Engineer: A phenylalanine on one of the target's helices faces the binder, near the edge of a sheet. The target is a bacterial protein containing a HicB-like antitoxin domain, and the binder is a nanobody, numbered sequentially along its chain.

Target: MKYAIVIEKAASNYSAYVPDLPGCVATGSTIEEVESEIREAIEFHLEGMREDGELIPPPSSQVEYVDIT

Starting nanobody: QVQLVESGGGLVQPGGSLRLSCAASGFTVDDYVMAWFRQAPGKEREGVSWLNSFRDTTTYVDSVKDRFTISRHNANNTVYLQMNMLKPEDTAIYYCAALRFYGNYYRERYYDYWGQGTQVTVSS

This is the structural model for those sequences.
């Protein structure tokens, strides 16, 4: 199962969010760290949904780069 | 030592306004998702407003949208909830909460730190 993530850079760190899991976030000081942190955050969130008897939203988003110019 | 201290609650008539404050110590509010939750008598605690300081975005539960405004003041490390056009159904204990950016910030179970709460009562 693969969820798309979006990594954003700020002045001193990175953040990631998950389009198909609203509110799911993580931060890190490098891209590698934020990738690791968001993976764990997704697992943590999905575990919580299962414990609450909620249906897990299937992955439905894809992130693409498009050329502009 | 992390601490969140709410203040500004009280009794107000319908249509009135209140501003809640959440003074944070032991961390910088910019490093966390800051949120307000509330618990009405006999009900489960529910999310009210969220401030994602990384993206500098705010969100609100539908029932308070356009009436409540979450904000922060970095110089005093404080988050506010401005509550306008208050209704009796807004009566609740209001809690300030902080989540380090990890997990899902709409869900209270992932919040690391909580204040003790401040009572808001809207009654004629």
């Amino acid at each position: 199962m693969k969820y798309a993530i979006v990594i954003e850079k700020a002045a001193s760190n990175y953040s990631a969010y998950v389009p198909d899991l609203p509110g799911c976030v993580a931060t890190g000081s490098t891209i590698e760290e934020v990738e690791s942190e968001i993976r764990e955050a997704i697992e943590f969130h999905l575990e919580g949904m299962r414990e609450d008897g909620e249906l897990i939203p299937p992955p439905s988003s894809q992130v693409e780069y498009v050329d502009i110019t | 030592q992390v601490q969140l201290v709410e203040s500004g609650g009280g009794l107000v008539q319908p249509g009135g306004s209140l501003r809640l404050s959440c003074a944070a110590s032991g961390f910088t509010v910019d490093d966390y998702v800051m949120a307000w939750f509330r618990q009405a008598p006999g009900k489960e605690r529910e999310g009210v407003s969220w401030l994602n300081s990384f993206r500098d975005t705010t969100t609100y539960v539908d029932s308070v949208k356009d009436r409540f405004t979450i904000s922060r003041h970095n110089a005093n490390n404080t988050v506010y909830l401005q509550m306008n056009m208050l209704k009796p159904e807004d009566t609740a204990i209001y809690y300030c909460a902080a989540l380090r950016f990890y997990g899902n910030y709409y869900r209270e179970r992932y919040y690391d730190y909580w204040g003790q709460g401040t009572q808001v009562t809207v009654s004629s």

Analyst: That residue is the target's Phe44. Every complex here is a model, and every binding outcome is a prediction drawn from those models, with nothing measured.

Engineer: The binder's Gly103, in CDR3, makes a backbone-to-backbone hydrogen bond with the target's Val25. What does Gly103Leu do to affinity?

Analyst: It sharply reduces predicted affinity, and no reliable pose emerges. Glycine has no side chain, so it probably fits against the target's strand where leucine has no room. The starting design remains the running best.

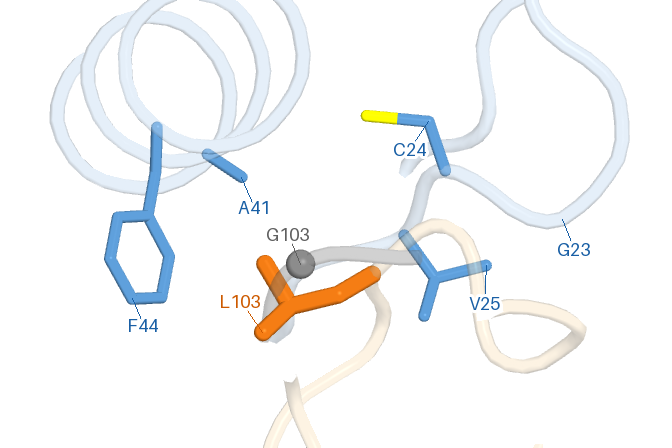
Gly103Leu laid onto the earlier pose near target Val25 and Phe44, with the old residue gray, the new one orange and target residues blue. Only one of the repeated predictions is pictured each time, with dashes for its possible hydrogen bonds; only those that persist from model to model count as bonds in the text.

Engineer: Binder Asn104 hydrogen-bonds to target His45 and the Pro22 backbone, and rests against Gly23 and Cys24. Asp112 has no steady contact. Do Gly103Phe, Asn104Asp and Asp112Gly together do anything to binding?

Analyst: Yes, they greatly weaken modelled binding, leaving the pose uncertain. Phenylalanine may crowd the strand, and aspartate lacks asparagine's hydrogen-bond donor, but their effects can't be separated.

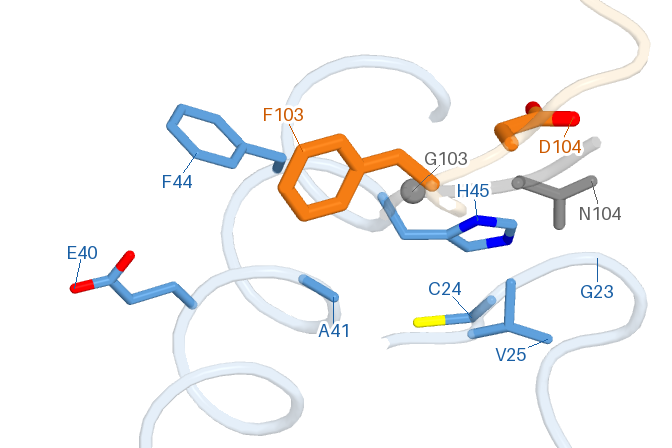
Asn104Asp and Gly103Phe near target Cys24, Val25, Phe44 and His45.

Engineer: Ser53, in the binder's CDR2, has no lasting contact with the target. Does the Ser53Asn mutant lose affinity?

Analyst: Yes, predicted affinity is lost, and the placement becomes unreliable. The contacts don't explain this, though a change in loop shape is possible.

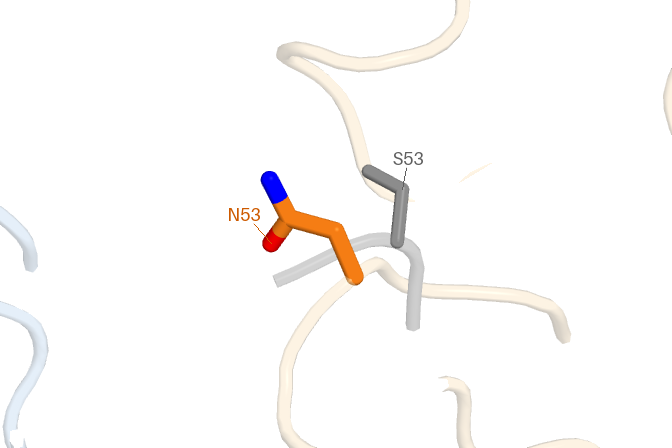
Ser53Asn laid onto the earlier pose, with no target residue close enough to draw.

Engineer: Binder Phe54 lies against target Glu8, Ala10, Tyr14 and Ser15. Tyr102 meets target Glu40, Ala41 and Phe44, hydrogen-bonding to Glu40, and Arg107 forms a salt bridge with target Glu54. Could Phe54Leu, Tyr102Thr and Arg107Ser boost binding?

Analyst: No, they are expected to reduce it, and the model settles on no clear pose. Losing aromatic surface and a charge pair could each contribute.

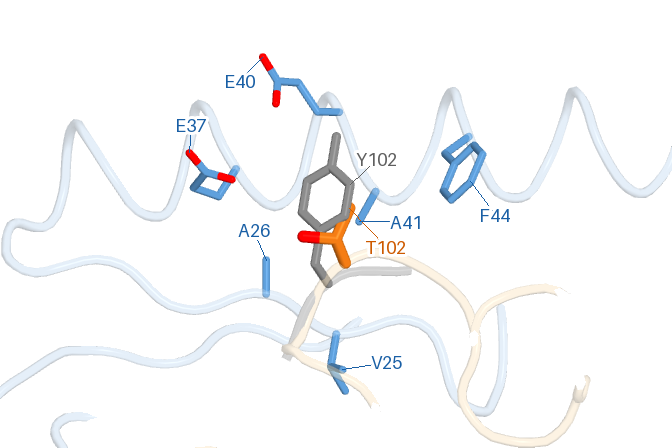
Tyr102Thr near target Glu37, Glu40, Ala41 and Phe44.

Engineer: Binder Phe101 covers target Val25 and Thr27 and pairs with the Thr27 backbone, while Tyr106 rests on target Pro22 and Gly23. Is Phe101Val with Gly103Phe and Tyr106Trp enhancing, neutral or detrimental?

Analyst: Strongly detrimental in the prediction, with no dependable pose. Bulk at 103 is a suspect, given the leucine result, but either other mutation could add to it.

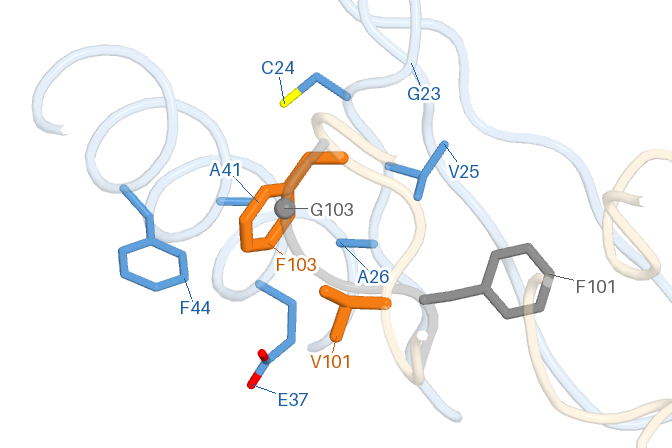
Gly103Phe and Phe101Val laid onto the earlier pose near target Val25, Ala26 and Phe44.

Engineer: Binder Leu99 makes no steady target contact. Combine Leu99Ala with Gly103Leu and Asn104Asp, at the positions bonded to target Val25 and His45. Which binds more tightly, this mutant or the running best?

Analyst: The running best, by a wide predicted margin. The mutant can't be placed reliably. Gly103Leu causes a large drop alone, and the added mutations don't rescue it.

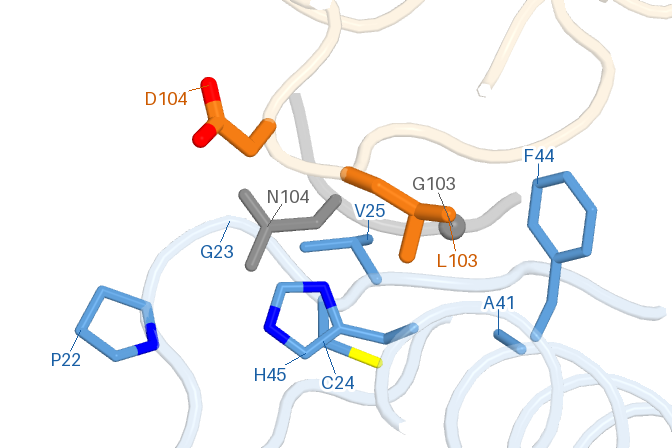
Gly103Leu and Asn104Asp near target Pro22, Val25 and His45.

Engineer: Binder Arg55 lies against target Tyr17 and forms a salt bridge with Glu8. What does Arg55Leu, with Gly103His and Arg107Asn, do to affinity?

Analyst: Computed affinity falls steeply, and the pose is unresolved. The mutant gives up the charges facing target Glu8 and Glu54 and puts a ring at 103, any of which might matter.

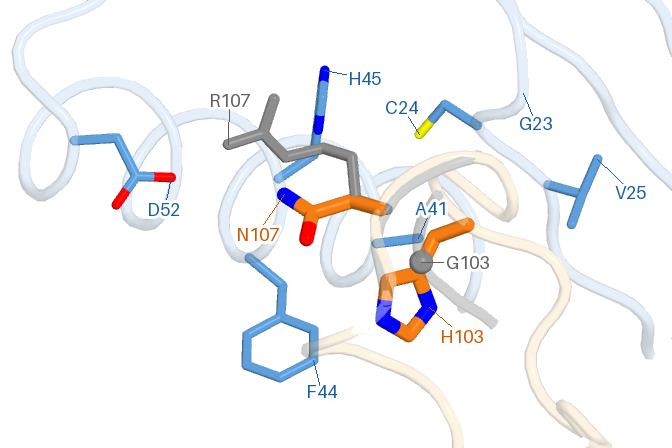
Gly103His and Arg107Asn laid onto the earlier pose near target Val25, His45 and Asp52.

Engineer: Keep the glycine, and change the binder's hydrogen-bonding Asn104, salt-bridging Arg107 and noncontacting Asp112. Do Asn104Asp, Arg107Pro and Asp112Pro affect binding at all?

Analyst: Yes, they weaken predicted binding severely, with no trustworthy pose. Prolines restrict the backbone and may distort CDR3, so the aspartate can't be singled out.

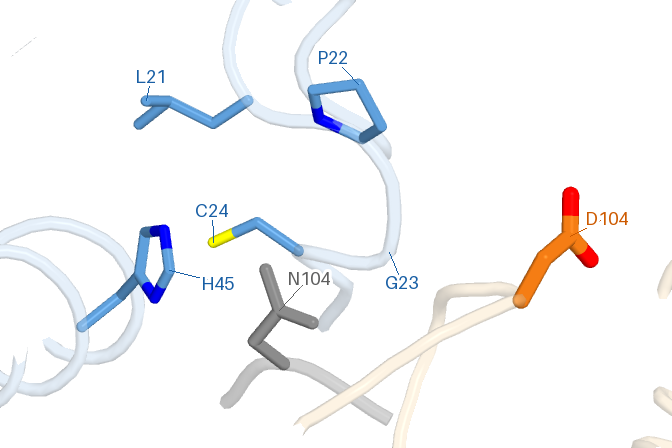
Asn104Asp laid onto the earlier pose near target Pro22, Cys24 and His45.

Engineer: Binder Arg109 lies over target Gly48 and forms salt bridges with Glu51 and Asp52. Does Arg109Thr cost affinity?

Analyst: Yes, modelled affinity drops, and the pose is uncertain. Threonine is short and uncharged, so it presumably can't engage that acidic patch.

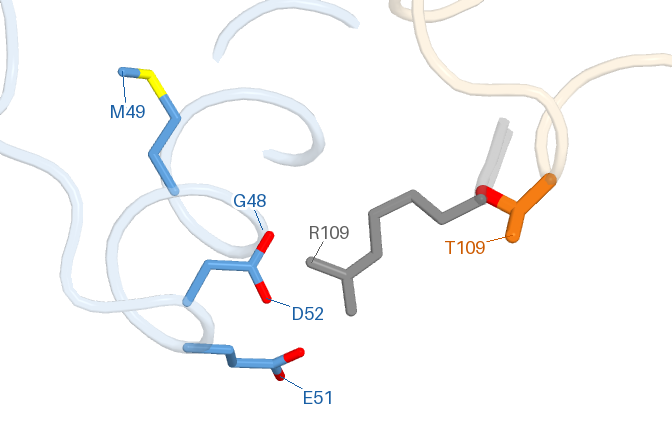
Arg109Thr near target Gly48, Glu51 and Asp52.

Engineer: Return to binder Phe54, against the target's stretch from Glu8 to Ser15. Could Phe54His improve binding?

Analyst: No, it is predicted to reduce binding, with no firm placement. Histidine keeps a ring but is smaller and more polar, which suggests this surface prefers a broad hydrophobic face.

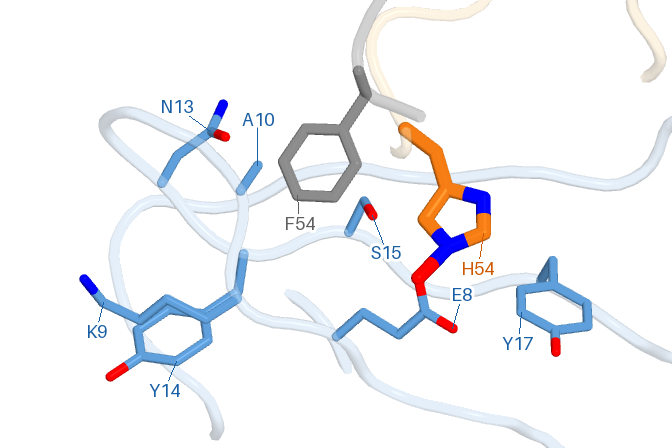
Phe54His near target Glu8, Ala10, Tyr14 and Ser15.

Engineer: Binder Tyr102 sits against the helix carrying target Glu40, Ala41 and Phe44, with its hydrogen bond to Glu40. How would you classify Tyr102Trp?

Analyst: Enhancing, in the prediction, and it becomes the running best. Tryptophan still covers those residues, extends to target Ala26 and Glu37, and hydrogen-bonds to Glu37 instead. The larger ring probably fills the space between strand and helix better. Elsewhere, binder Arg55 gains a hydrogen bond to target Tyr17, while Arg109 loses its Glu51 salt bridge and Tyr110 loosens from Phe44.

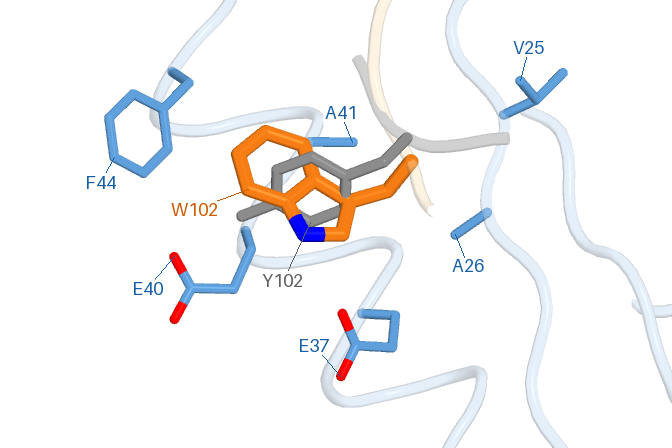
Tyr102Trp near target Ala26, Glu37, Glu40, Ala41 and Phe44.

Engineer: With Trp102 carried forward, binder Leu99 grazes target Val25, Phe101 pairs with the Thr27 backbone, and Asn104 keeps its bonds to Pro22 and His45. Which binds more tightly, the running best or a mutant adding Leu99Ile, Phe101Asn and Asn104Glu?

Analyst: The running best is predicted to bind far more tightly, and the mutant has no convincing pose. Glutamate is longer than asparagine and can't donate to a backbone carbonyl, though the other mutations may share responsibility.

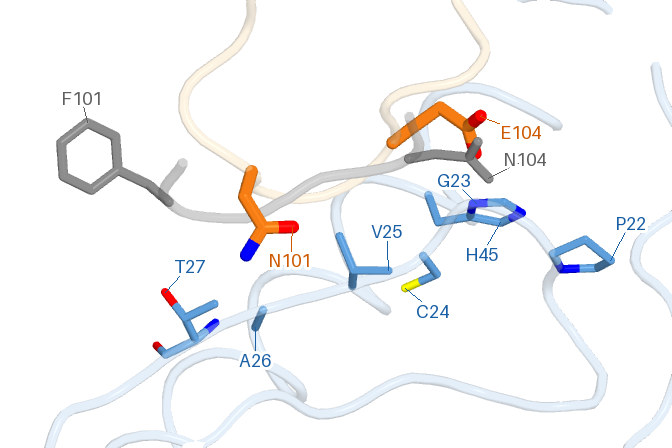
Asn104Glu and Phe101Asn near target Pro22, Val25, Thr27 and His45.

Engineer: Binder Arg55 engages target Glu8 and Tyr17, Tyr106 covers Pro22 and Gly23, and Tyr110 only brushes Phe44 and His45. What do Arg55Gly, Tyr106Arg and Tyr110Arg do to affinity?

Analyst: They lower expected affinity greatly, and no pose holds up. Removing a salt bridge and replacing rings with charges are both plausible causes.

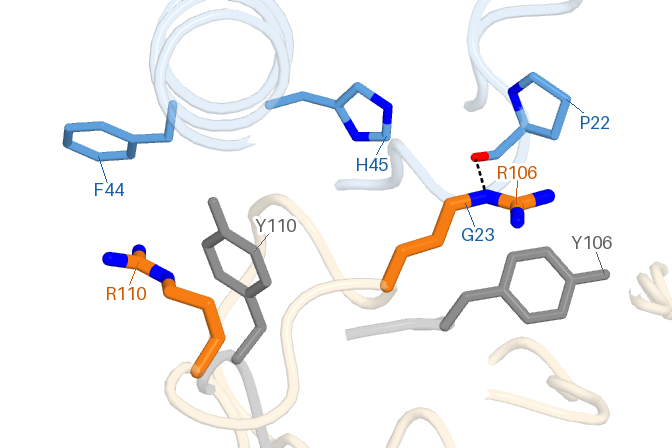
Tyr110Arg and Tyr106Arg near target Pro22, Gly23, Phe44 and His45.

Engineer: Take binder Tyr106 alone, on the target's Pro22 and Gly23 loop. Does Tyr106Val do anything to binding?

Analyst: Yes, it weakens computed binding sharply and leaves the placement in doubt. Aromatic rings stack well against proline and flat glycine backbone, and a short, branched valine probably can't cover that surface.

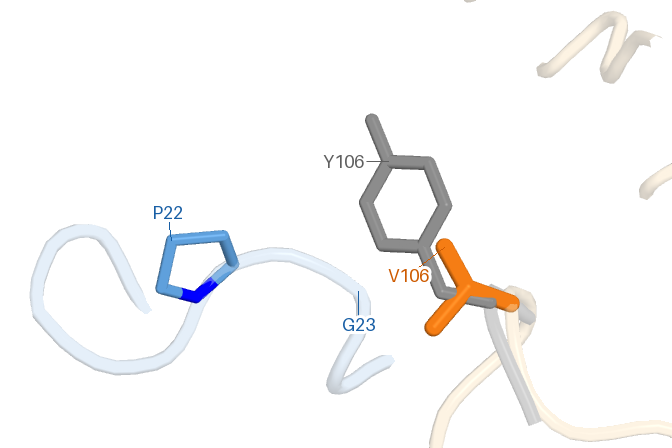
Tyr106Val near target Pro22 and Gly23.

Engineer: Binder Val33, in CDR1, just reaches target Val25, and Phe54 now lies on Ser15 and Thr27. Asn104 still bonds to Pro22 and His45. Does a mutant with Val33Ile, Phe54Leu and Asn104Gly lose affinity?

Analyst: Yes, a large loss is predicted, without a reliable pose. Glycine removes the amide at 104 and leucine removes the ring at 54, but neither is tested alone.

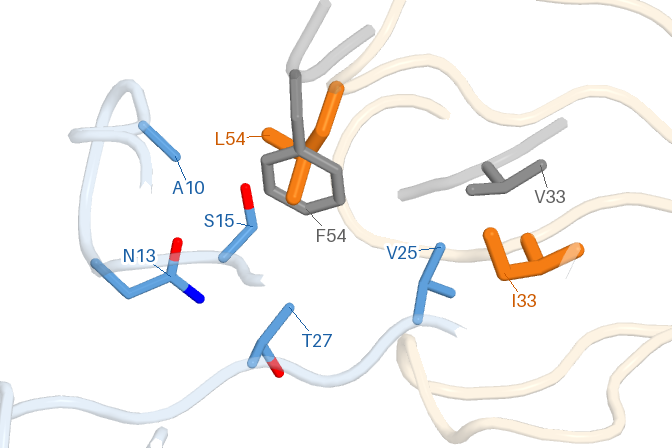
Phe54Leu and Val33Ile near target Ser15, Val25 and Thr27.

Engineer: Binder Arg55 has its salt bridge to target Glu8 and its hydrogen bond to Tyr17. Could Arg55Tyr boost binding?

Analyst: No, modelled binding goes down. Tyrosine still lies against Glu8 and Tyr17, and hydrogen-bonds to target Ser15. Binder Trp102 gains a bond to the target's Glu37 backbone but leaves Ala26, while Arg107 and Tyr110 settle against target His45 and Phe44 respectively. Those gains apparently don't make up for the lost charge pair.

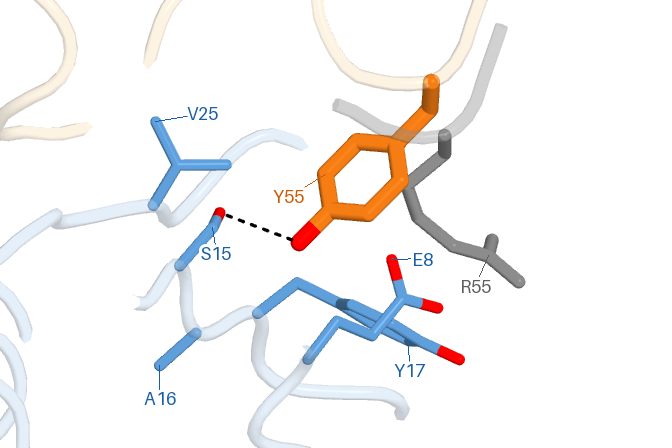
Arg55Tyr near target Glu8, Ser15 and Tyr17.

Engineer: Binder Gly103 still pairs with the target's Val25 backbone, now with tryptophan next door. Is Gly103Leu enhancing, neutral or detrimental in this setting?

Analyst: Highly detrimental to predicted affinity, again with no settled pose. The same result beside tyrosine and tryptophan supports the idea that this position lacks room for a bulky side chain.

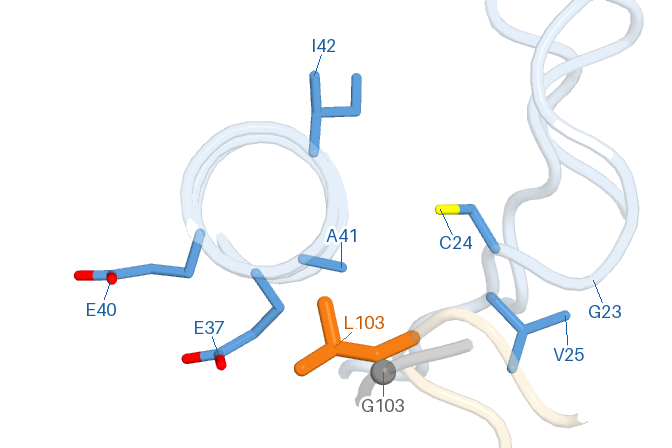
Gly103Leu laid onto the earlier pose near target Cys24, Val25 and Ala41.

Engineer: Binder Asp31, in CDR1, skims target Ser12, and Arg107 now only lightly contacts target His45, Asp52 and Glu54. Asn104 is bonded as before. Which binds more tightly, the running best or a mutant with Asp31Glu, Asn104Arg and Arg107Pro?

Analyst: The predictions favor the running best by far, and the mutant's pose is unclear. Arginine may be too long for the asparagine's niche, or proline may bend the loop.

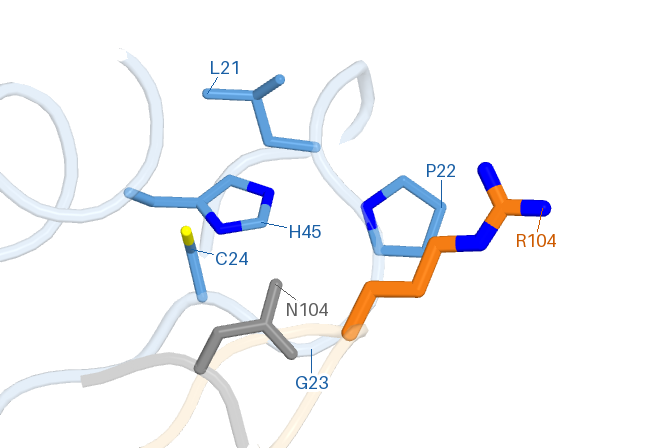
Asn104Arg laid onto the earlier pose near target Pro22, Cys24 and His45.

Engineer: Binder Tyr105 pairs with the backbone of target Gly23 and rests on Gly23 and Val25. Tyr110 is at the fringe of target Phe44 and His45, and Asp31 at the fringe of Ser12. What do Asp31Glu, Tyr105Phe and Tyr110Phe do to affinity?

Analyst: They raise predicted affinity greatly, making this mutant the running best. Binder Phe105 keeps the tyrosine's contacts, Phe110 sits properly against target Phe44 and His45, and Arg107 also settles on His45. Glu31 has no steady contact. Shedding hydroxyls may make the rings easier to bury, but no mutation here can be credited individually.

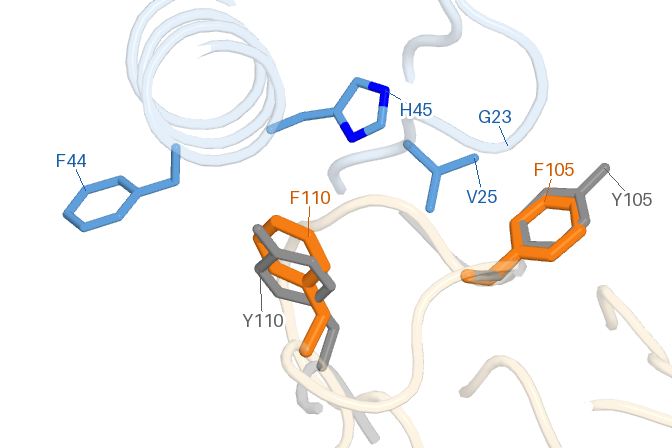
Tyr105Phe and Tyr110Phe near target Gly23, Val25, Phe44 and His45.

Engineer: Which design is best overall?

Analyst: That one, carrying Asp31Glu, Tyr102Trp, Tyr105Phe and Tyr110Phe. It is predicted to bind far better than the start, and its interface is modelled with confidence.

Final nanobody: QVQLVESGGGLVQPGGSLRLSCAASGFTVDEYVMAWFRQAPGKEREGVSWLNSFRDTTTYVDSVKDRFTISRHNANNTVYLQMNMLKPEDTAIYYCAALRFWGNFYRERFYDYWGQGTQVTVSS

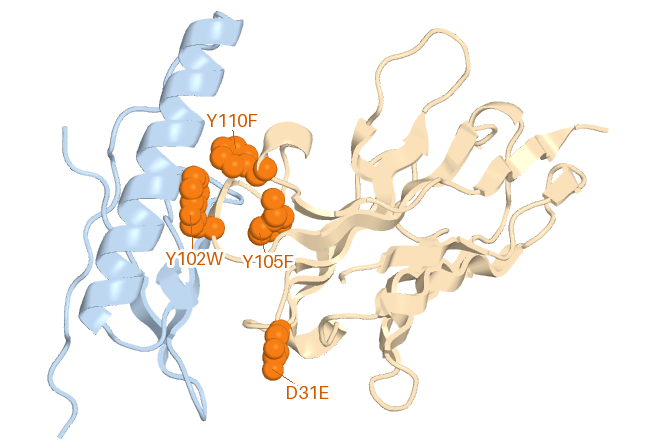
The final complex, with the target pale blue, the binder pale orange and the side chains that differ from the start as orange spheres.

Engineer: So what does this target want from a binder?

Analyst: The predictions favor a CDR3 whose backbone, at binder positions 101, 103 and 105, pairs with target Thr27, Val25 and Gly23. They favor glycine at 103 and tryptophan at 102, spanning target Ala26 and the helix from Glu37 to Phe44. Asparagine at 104 suits target Pro22 and His45, although its replacements all come with other mutations.

Around that core, they favor aromatic rings: tyrosine at 106 on target Pro22, phenylalanine at 54 on target Ser15 and Thr27, and, as part of a combined gain, phenylalanines at 105 and 110 on target Val25 and Phe44. Arginines at 55 and 109 meet target Glu8 and Asp52, and the one at 107, less directly tested, meets target Glu54.

The predictions argue against bulk at 103, shrinking the rings at 54 and 106, and removing the charges at 55 and 109. Even binder Ser53, with no steady target contact, is best kept from becoming asparagine.